# Designing a nanobody against Trypanosoma heat shock protein 67Bb

The target is heat shock protein 67Bb from Trypanosoma, possibly a single domain of it. Its site is a polar surface of helices and loops, rich in acidic side chains.

Target sequence: MPLNYDQMVDLVNRNQSGESHIPIIDVRGEDEVSDTGMIPTAVNVPLNELADAVHLKDSAFAEKYGSEKPEKSKPVVLYCLKGMRAEKAREVLEQEGYTAINTYPGSWEEWSAHH

The binder is a 124-residue nanobody, numbered sequentially rather than by an antibody convention.

Starting binder: QVQLVESGGGLVQPGGSLRLSCAASGFTVRTYFTAWFRQAPGKEREGVSWLFPLSDRTTYVDSVKDRFTISRHNANNTVYLQMNMLKPEDTAIYYCAARNPYYPGRPSGGMEYWGQGTQVTVSS

A model of the two together, with the target as the first chain:
């Protein structure tokens, strides 16, 4: 399900307060994220690493990405720069058995325009 | 300024227990990713346990699972590592580490802040 900007702000606020633990994954390249930053509470897992990343043991994921690995049956939100890579990432996670995948199509472009 | 100060290391016999403490300042342990790493002689520093922000969720490397428990005490702003059933291969310098989950200072993950370490030696 695609999220709009207001829904993303609500999710970020709920993650920051501890009312929610829904992972937000930025699938942009490392160089893009290094240049701009990320949406708060997000973790960067580049699209080309995503399939391998979700196959890591929980401890290996935590060490490599500095975050908890998303559970396959629980919600996860994907975004990138403009939304296209996030849609590809959704397809990757579906193939890996994830069942509650959402996207933020406005992505970094929309988020950064408001912040 | 963020600071992490480890304590509680020492010499212990195999099968013994130790509890490491990591006193944190400059941030709230509840809201940061916190972890314990260790570095054995001649080896790379490796993560052993992680405590995720805002929850009690944790993960461990297989070699310490069911023997080590990471926890935090929010009132004291301190992270702990309870180490039970210690083995000679647990001998290492143990480091507390932390990362701000809101700012991705390292796009590929990794920890931003490190303590100076505390020595744990497991020997007869």
């Amino acid at each position: 399900m695609p999220l709009n900007y207001d829904q993303m702000v609500d999710l970020v606020n709920r993650n920051q307060s501890g009312e929610s633990h829904i992972p937000i994954i930025d699938v942009r390249g490392e160089d893009e994220v290094s240049d701009t930053g990320m949406i708060p509470t997000a973790v960067n897992v580049p699209l080309n690493e995503l399939a391998d990343a979700v196959h890591l043991k929980d401890s290996a994921f935590a060490e490599k990405y500095g975050s908890e690995k998303p559970e396959k049956s629980k919600p996860v939100v994907l975004y990138c720069l403009k939304g296209m890579r996030a849609e590809k990432a959704r397809e990757v996670l579906e193939q890996e058995g994830y069942t509650a995948i959402n996207t933020y199509p406005g992505s970094w472009e929309e988020w950064s325009a408001h912040h | 300024q963020v600071q992490l100060v480890e304590s509680g290391g020492g010499l212990v016999q195999p099968g013994g227990s130790l509890r490491l403490s990591c006193a944190a300042s400059g941030f709230t342990v509840r809201t940061y990713f916190t972890a314990w790493f260790r570095q054995a002689p001649g080896k790379e520093r490796e993560g052993v346990s992680w405590l995720f922000p805002l929850s009690d969720r944790t993960t461990y490397v297989d070699s310490v699972k069911d023997r080590f428990t990471i926890s935090r005490h929010n009132a004291n702003n301190t992270v702990y590592l309870q180490m039970n059933m210690l083995k000679p291969e647990d001998t290492a310098i143990y480091y507390c580490a932390a990362r701000n989950p809101y700012y991705p200072g390292r796009p590929s993950g990794g920890m931003e802040y490190w303590g100076q370490g505390t020595q744990v030696t497991v020997s007869s």

All structures and outcomes here are computed predictions, with no affinity measurements behind them. Each round edits the running best, initially the starting binder.

## Round 1: R57Q and P101K

The binder's R57, in CDR2, forms a salt bridge with target E68, while P101 in CDR3 grazes target T41 and A42. Applied to the running best, R57Q with P101K is predicted to disfavor binding.

Q57 only brushes E68, K101 finds no stable partner, and binder G47 loses its backbone hydrogen bond to target E63. Removing a positive charge beside a glutamate is a plausible cost, although the proline's rigidity may also matter.

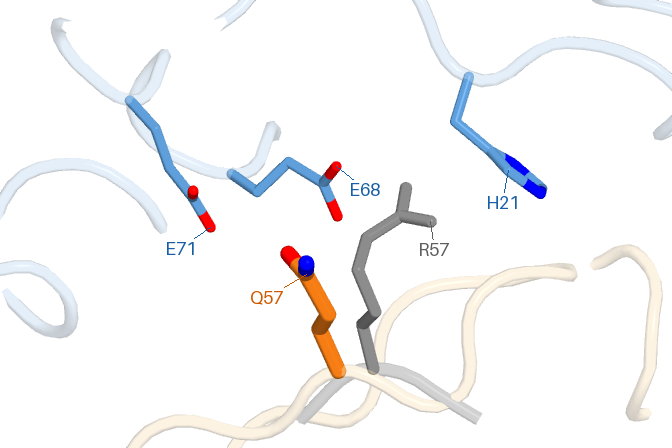
R57Q beside target H21, E68 and E71, with the old side chain gray, the new one orange and target residues blue. Here and below, any dashes link polar atoms that lie close in one sampled model; the text goes by what most predictions agree on, which may be fewer bonds.

## Round 2: F33G and S55R

F33 in CDR1 rests on target S67, and S55 in CDR2 lightly touches target H21. Introduced into the binder, F33G and S55R give a predicted affinity that is compromised.

G33 has no lasting contact, while R55 lies against H21 and pairs with target E68. An added salt bridge evidently does not guarantee a gain; glycine may make CDR1 too flexible.

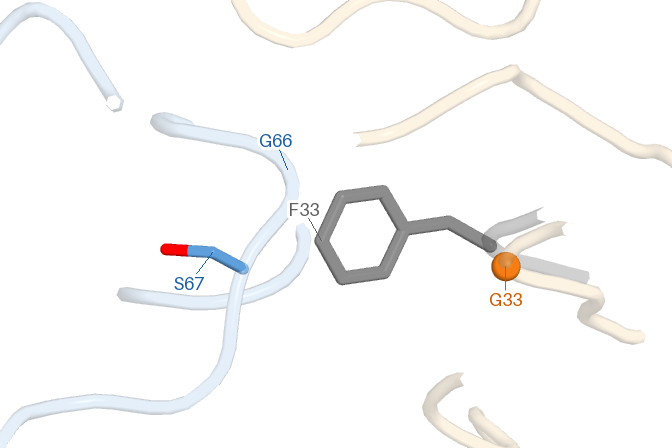
F33G beside target G66 and S67.

## Round 3: F52W and Y102N

F52 in CDR2 covers target A62, S67 and E68. Y102 in CDR3 lies against target Q16 and T41 and hydrogen-bonds to the Q16 backbone. With F52W and Y102N, the binder is predicted to hold the target more tightly.

W52 keeps the same three partners, while N102 simply packs against Q16. The broader tryptophan ring may cover its patch more fully, but neither edit can be credited alone. Both are carried forward.

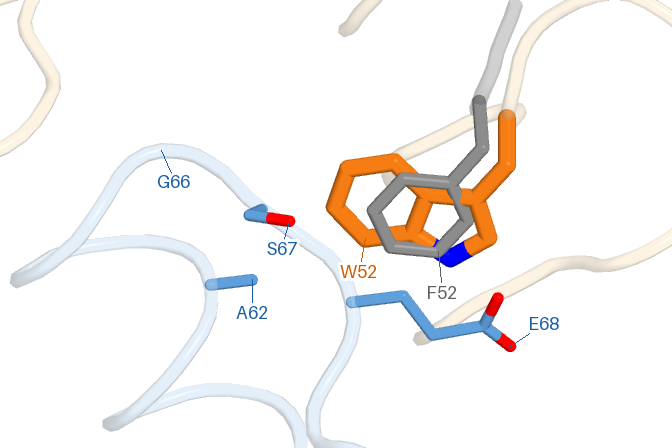
F52W beside target A62, G66, S67 and E68.

## Round 4: W50E and G109I

W50 in CDR2 sits on target S59, A62 and E63, and G109 in CDR3 skims target E63 and K64. Compared with the running best, W50E with G109I produces much looser predicted binding.

No reliable bound arrangement emerges. A glutamate here probably sacrifices broad packing and repels E63, and isoleucine may crowd a place where glycine fits.

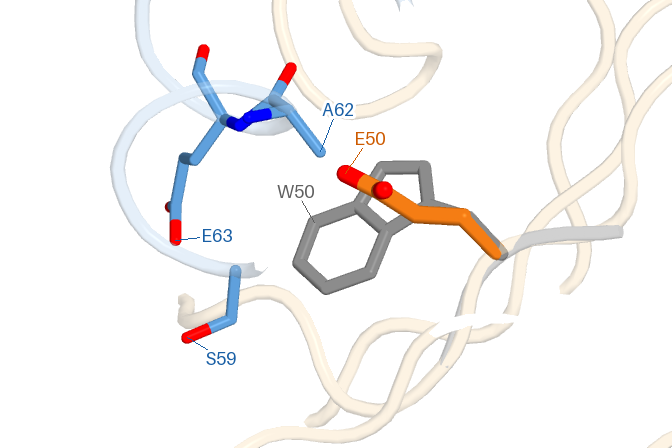
W50E laid onto the earlier design's pose, beside target S59, A62 and E63.

## Round 5: W52L and R57K

W52 covers target A62, S67 and E68, and binder R57 now forms salt bridges with both E68 and E71. The W52L and R57K changes seem to hurt predicted binding greatly.

The variant cannot be placed on the target with confidence. Leucine lacks the flat aromatic face, and lysine keeps the charge but offers fewer hydrogen-bond donors than arginine; either could contribute.

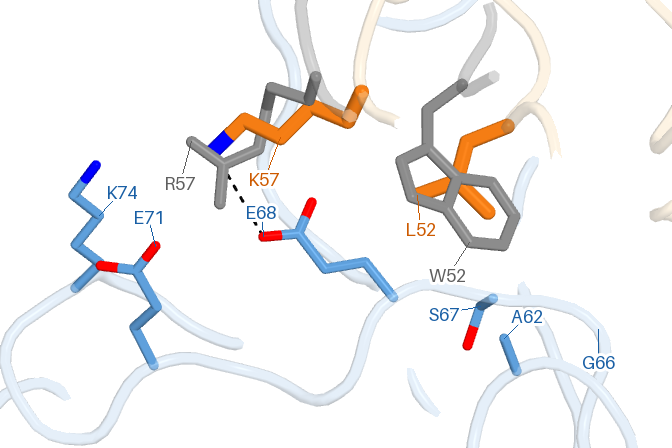
W52L and R57K beside target A62, G66, S67, E68, E71 and K74.

## Round 6: F33W and P104R

Binder F33 now only grazes target G66 and S67, while P104 in CDR3 rests on target M38. Applied to the running best, F33W with P104R is predicted to disfavor binding strongly.

The complex has no dependable model. Tryptophan may be too bulky at position 33, or replacing proline with a long, charged residue may disturb CDR3.

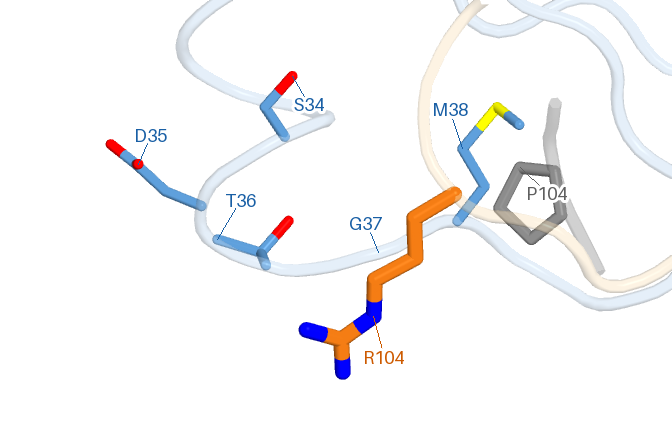
P104R beside target S34, D35, T36, G37 and M38.

## Round 7: R57K and R99V

Binder R57 bridges target E68 and E71, and R99 in CDR3 hydrogen-bonds to the backbone of target G66. Together, R57K and R99V give a predicted affinity that is severely compromised.

The binding orientation becomes uncertain. Valine's side chain cannot donate that hydrogen bond, which may matter, but its effect is entangled with the lysine's.

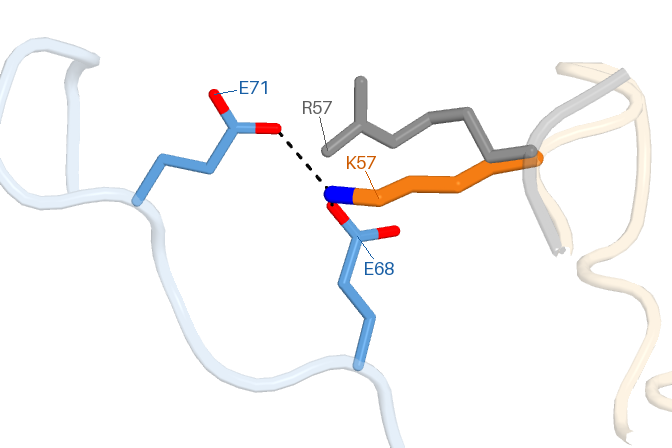
R57K beside target E68 and E71.

## Round 8: R57W and R99H

The same two arginines, facing target E68, E71 and G66, now become rings. With R57W and R99H, the binder is predicted to hold the target far more loosely.

No convincing pose remains. Tryptophan is uncharged and histidine mostly so, and the pair probably complements this acidic surface poorly.

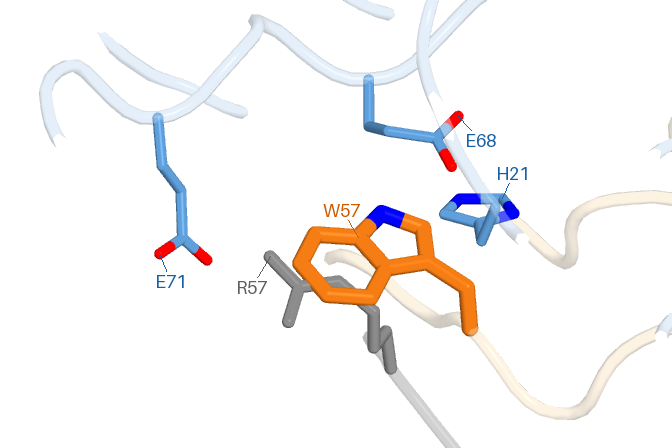
R57W beside target H21, E68 and E71.

## Round 9: R57Y and G109L

These edits replace the binder's arginine beside target E68 and E71 and its glycine near target E63 and K64. Compared with the running best, R57Y with G109L produces much looser predicted binding.

Again the placement is unreliable. Tyrosine cannot form the salt bridges, and leucine may need more room than position 109 offers.

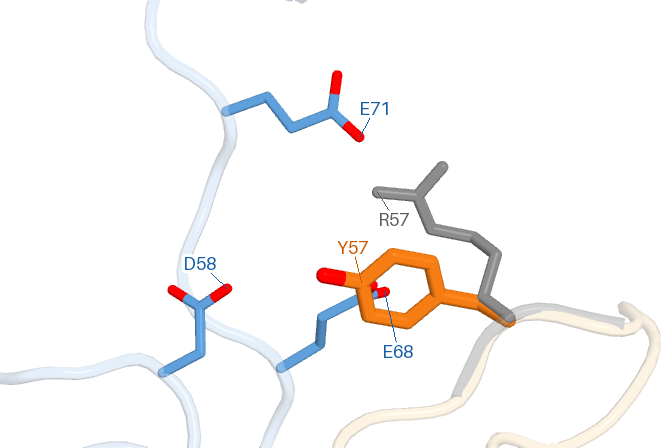
R57Y laid onto the earlier design's pose, beside target D58, E68 and E71.

## Round 10: F33T and L54N

Binder F33 skims target G66 and S67, while L54 in CDR2 leans on target Q16 and G18. The F33T and L54N changes seem to help predicted binding greatly.

N54 hydrogen-bonds to the Q16 backbone and packs against target S17; T33 makes no steady contact. Binder V61 settles on target S59 and P101 gains a backbone-to-backbone hydrogen bond with target T41, although R99 loses its bond to G66. An amide plausibly suits the polar backbone near Q16, and the smaller threonine may let the binder seat differently. Both edits are carried forward, with the credit undivided.

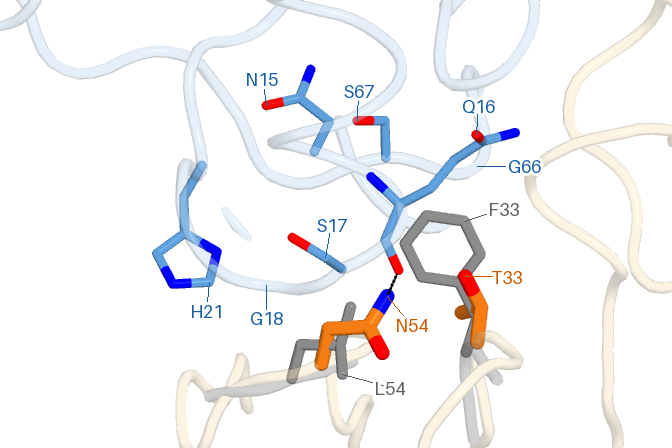
L54N and F33T beside target N15, Q16, S17, G18, H21, G66 and S67.

## Round 11: T59L and R99L

T59 in CDR2 contacts target D58 and S59, and binder R99 now barely reaches target M38 and G66. Applied to the running best, T59L with R99L is predicted to disfavor binding.

L59 retains only D58, and L99 packs against G66. Binder R106 gains a salt bridge with target E30, but the links from binder D62 to target K57, V61 to target S59 and W52 to target G66 disappear. The leucines may displace the neighboring framework contacts.

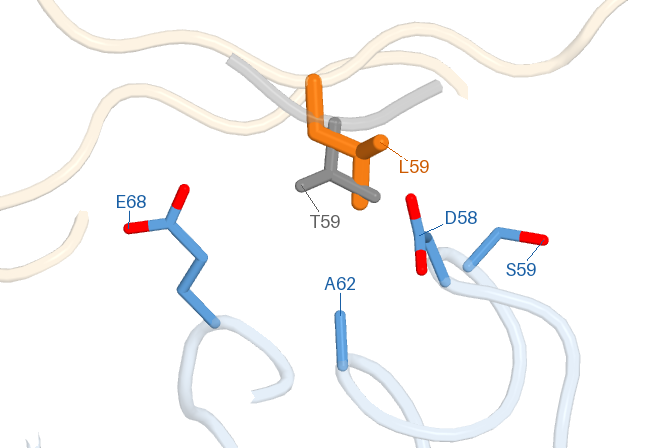
T59L beside target D58, S59, A62 and E68.

## Round 12: S55L and N102L

Binder S55 brushes target H21, and N102 now both packs against and hydrogen-bonds to target Q16. S55L and N102L give a predicted affinity that is compromised.

The leucines rest on H21 and Q16, respectively, but three hydrogen bonds vanish: those from positions 54 and 102 to Q16, and from P101 to target T41. Nonpolar contact appears to be a poor trade for this network.

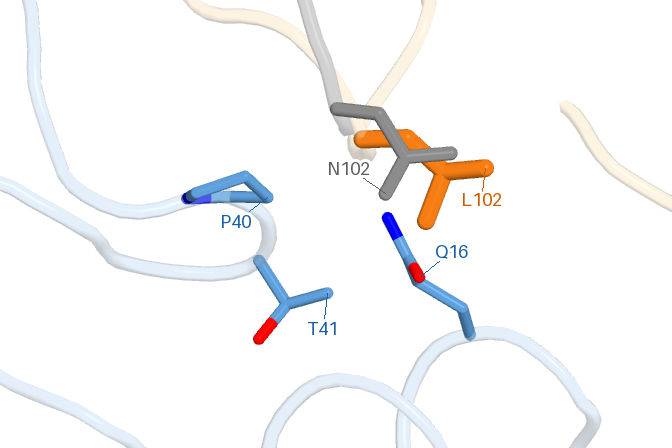
N102L beside target Q16, P40 and T41.

## Round 13: N54R and G109E

Binder N54 bonds to the target's Q16 backbone and touches S17, while G109 skims target residues E63 through G66. With N54R and G109E, the binder is predicted to hold the target more loosely.

R54 keeps the backbone bond and spreads over Q16, S17 and G18, whereas E109 finds no stable partner. Binder R99, P107 and S108 gain contacts, but N102 loses its hydrogen bond to Q16. That loss, or an extra negative charge near E63, may outweigh the gains.

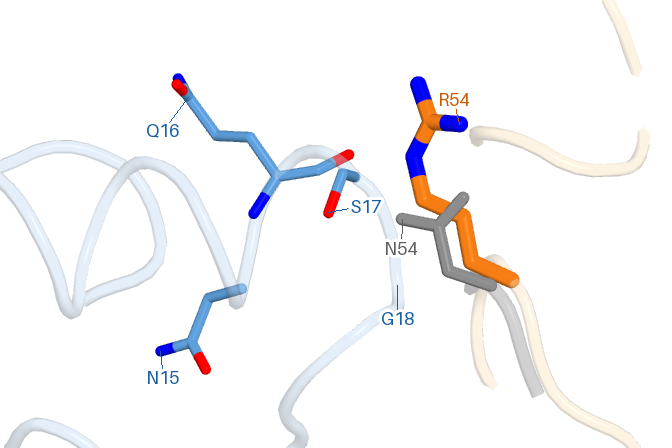
N54R beside target N15, Q16, S17 and G18.

## Round 14: W52T and N102Y

Binder W52 now covers target A62, G66, S67 and E68, and N102 bonds to target Q16. Compared with the running best, W52T with N102Y produces much looser predicted binding.

No trustworthy complex is obtained. Because the starting binder accommodates Y102, suspicion falls more on threonine, which is probably too small to replace the ring.

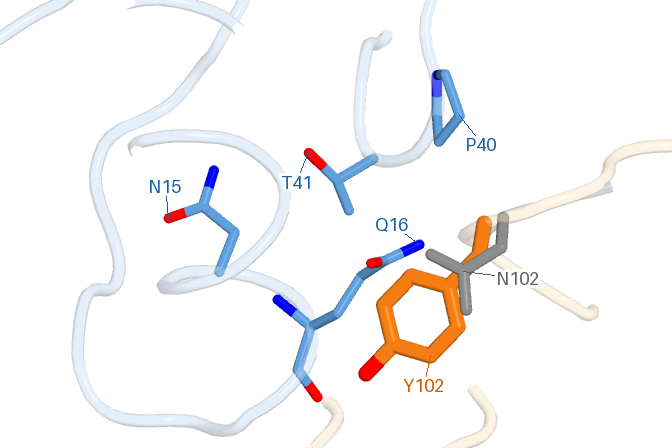
N102Y laid onto the earlier design's pose, beside target N15, Q16, P40 and T41.

## Round 15: W52F and N54G

The edits shrink the binder's ring over target A62 and G66 through E68, and remove its amide beside target Q16 and S17. The W52F and N54G changes seem to hurt predicted binding greatly.

F52 no longer covers G66, and G54 merely grazes target G18 and H21. Both hydrogen bonds to Q16 go, along with the P101 bond to target T41 and V61 packing on target S59. Weakening two anchors together may unsettle the wider interface.

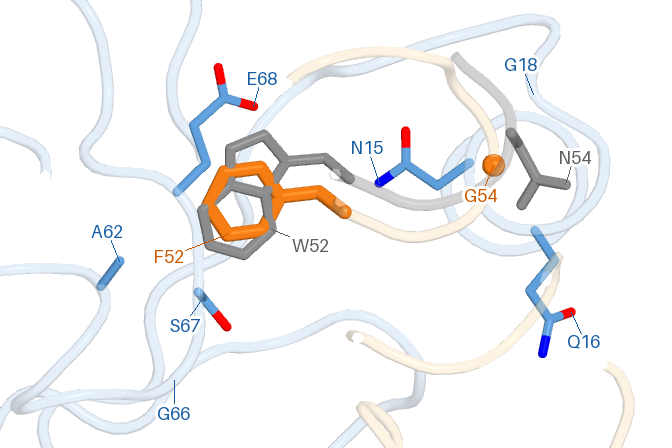
W52F and N54G beside target N15, Q16, G18, A62, G66, S67 and E68.

## Round 16: T33I and W52F

Binder T33 has no steady target partner, whereas W52 has four. Applied to the running best, T33I with W52F is predicted to disfavor binding strongly.

I33 brushes target G66, and F52 retains only S67 and E68. R99 regains its bond to G66, but V61 leaves target S59 and N102 loses its bond to Q16. Isoleucine may alter how the smaller ring sits.

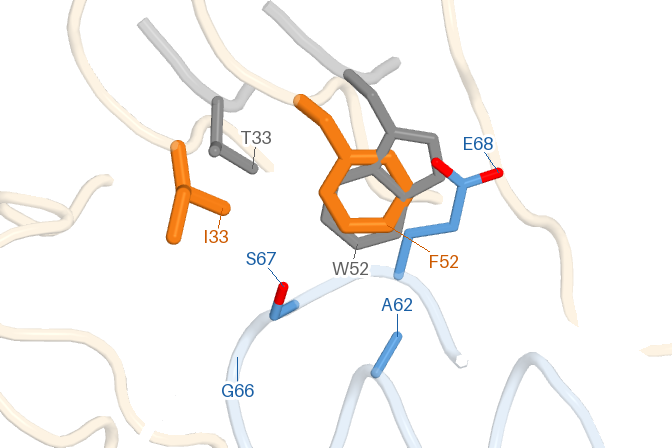
W52F and T33I beside target A62, G66, S67 and E68.

## Round 17: W52F and E112N

The same change to the ring over target A62 and G66 through E68 now accompanies an edit at E112, a CDR3 residue without stable target contact. W52F and E112N give a predicted affinity that is roughly conserved.

N112 also stays unengaged, F52 loses G66, and the pose shifts. Binder R30 and T33 bond to the target's Q16 and G66 backbones and S55 meets H21, while the G47 and N54 hydrogen bonds and V61 packing disappear. These exchanges may balance, so phenylalanine is tolerable in some settings. The running best is retained.

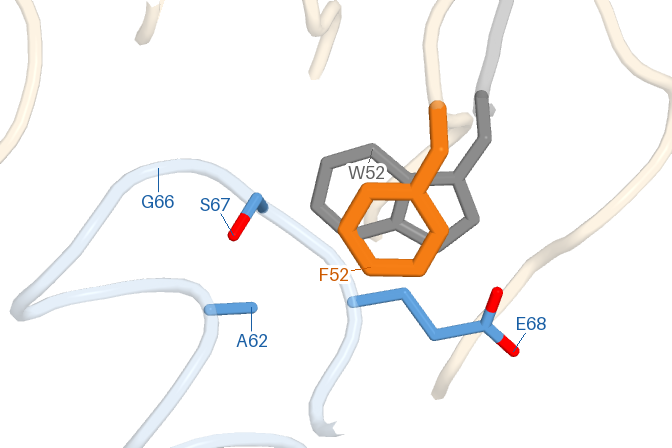
W52F beside target A62, G66, S67 and E68.

## Round 18: W52F and R57K

Alongside W52 and its four target partners, binder R57 touches target H21 and bridges E68 and E71, close to the like-charged K74. With W52F and R57K, the binder is predicted to hold the target far more loosely.

F52 loses G66 and the new lysine loses E71. Binder T33 and R99 gain contacts with G66, but G47 releases target E63, and T59 and V61 leave target S59. Two conservative edits around E68 may be too much together.

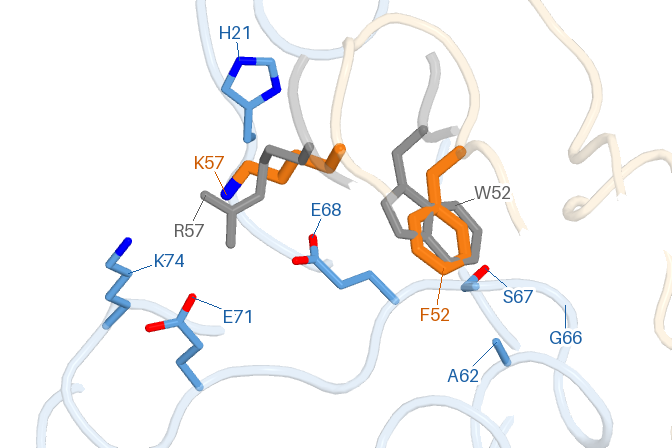
W52F and R57K beside target H21, A62, G66, S67, E68, E71 and K74.

## Round 19: R57K and S108D

Binder R57 pairs with target E68 and E71, and S108 in CDR3 lightly touches target E30. Compared with the running best, R57K with S108D produces roughly equivalent predicted binding.

The lysine keeps both salt bridges, though it leaves H21, and D108 still only grazes E30. Lysine therefore seems adequate when W52 and R99 remain in place. Neither edit is kept.

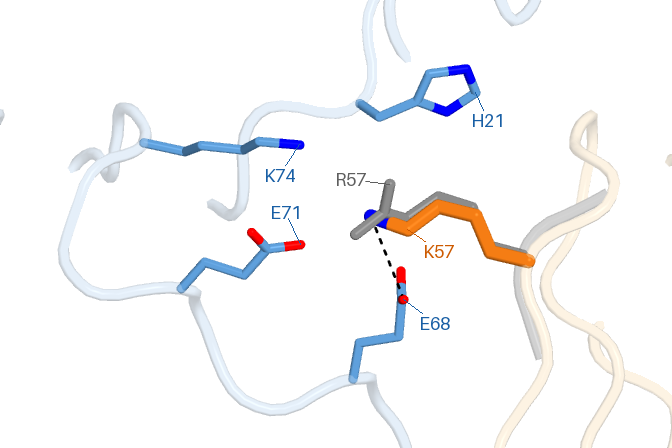
R57K beside target H21, E68, E71 and K74.

## What this target wants from a binder

The overall best is the round 10 design, carrying F33T, F52W, L54N and Y102N. Its interface is confidently modelled, and its predicted binding is far better than that of the starting binder.

Final binder: QVQLVESGGGLVQPGGSLRLSCAASGFTVRTYTTAWFRQAPGKEREGVSWLWPNSDRTTYVDSVKDRFTISRHNANNTVYLQMNMLKPEDTAIYYCAARNPNYPGRPSGGMEYWGQGTQVTVSS

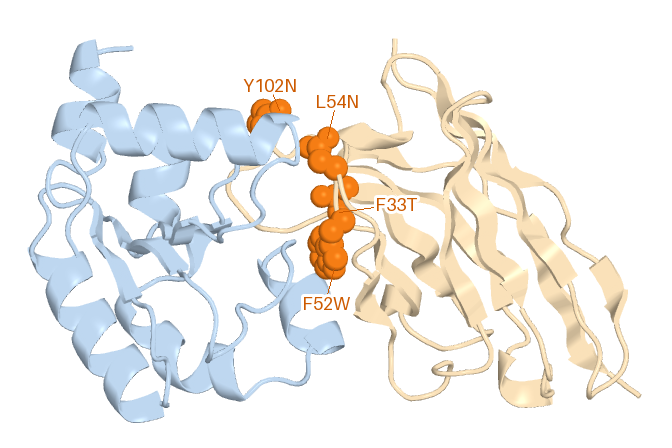
The final complex, with the target pale blue, the binder pale orange and side chains that differ from the start as orange spheres.

The predictions favor an aromatic center in CDR2: W50 over target S59, A62 and E63, and a ring at position 52, most dependably tryptophan, over target A62 and G66 through E68. Binder position 57 is best kept positive for target E68 and E71, with arginine the safer choice. Small amides at positions 54 and 102 suit target Q16, and threonine serves at position 33.

Supporting contacts come from binder F37 and G47 at target E63, T59 and V61 at target S59, D62 at target K57, and the P101 backbone at target T41.

The predictions discourage nonaromatic residues at position 52, an acid at 50, loss of charge at 57, replacement of G109 or R99, and exchanging polar contacts for leucines. Because every edit is tested in a pair, these preferences are inferences, and substitutions tolerated in separate settings can be costly when combined.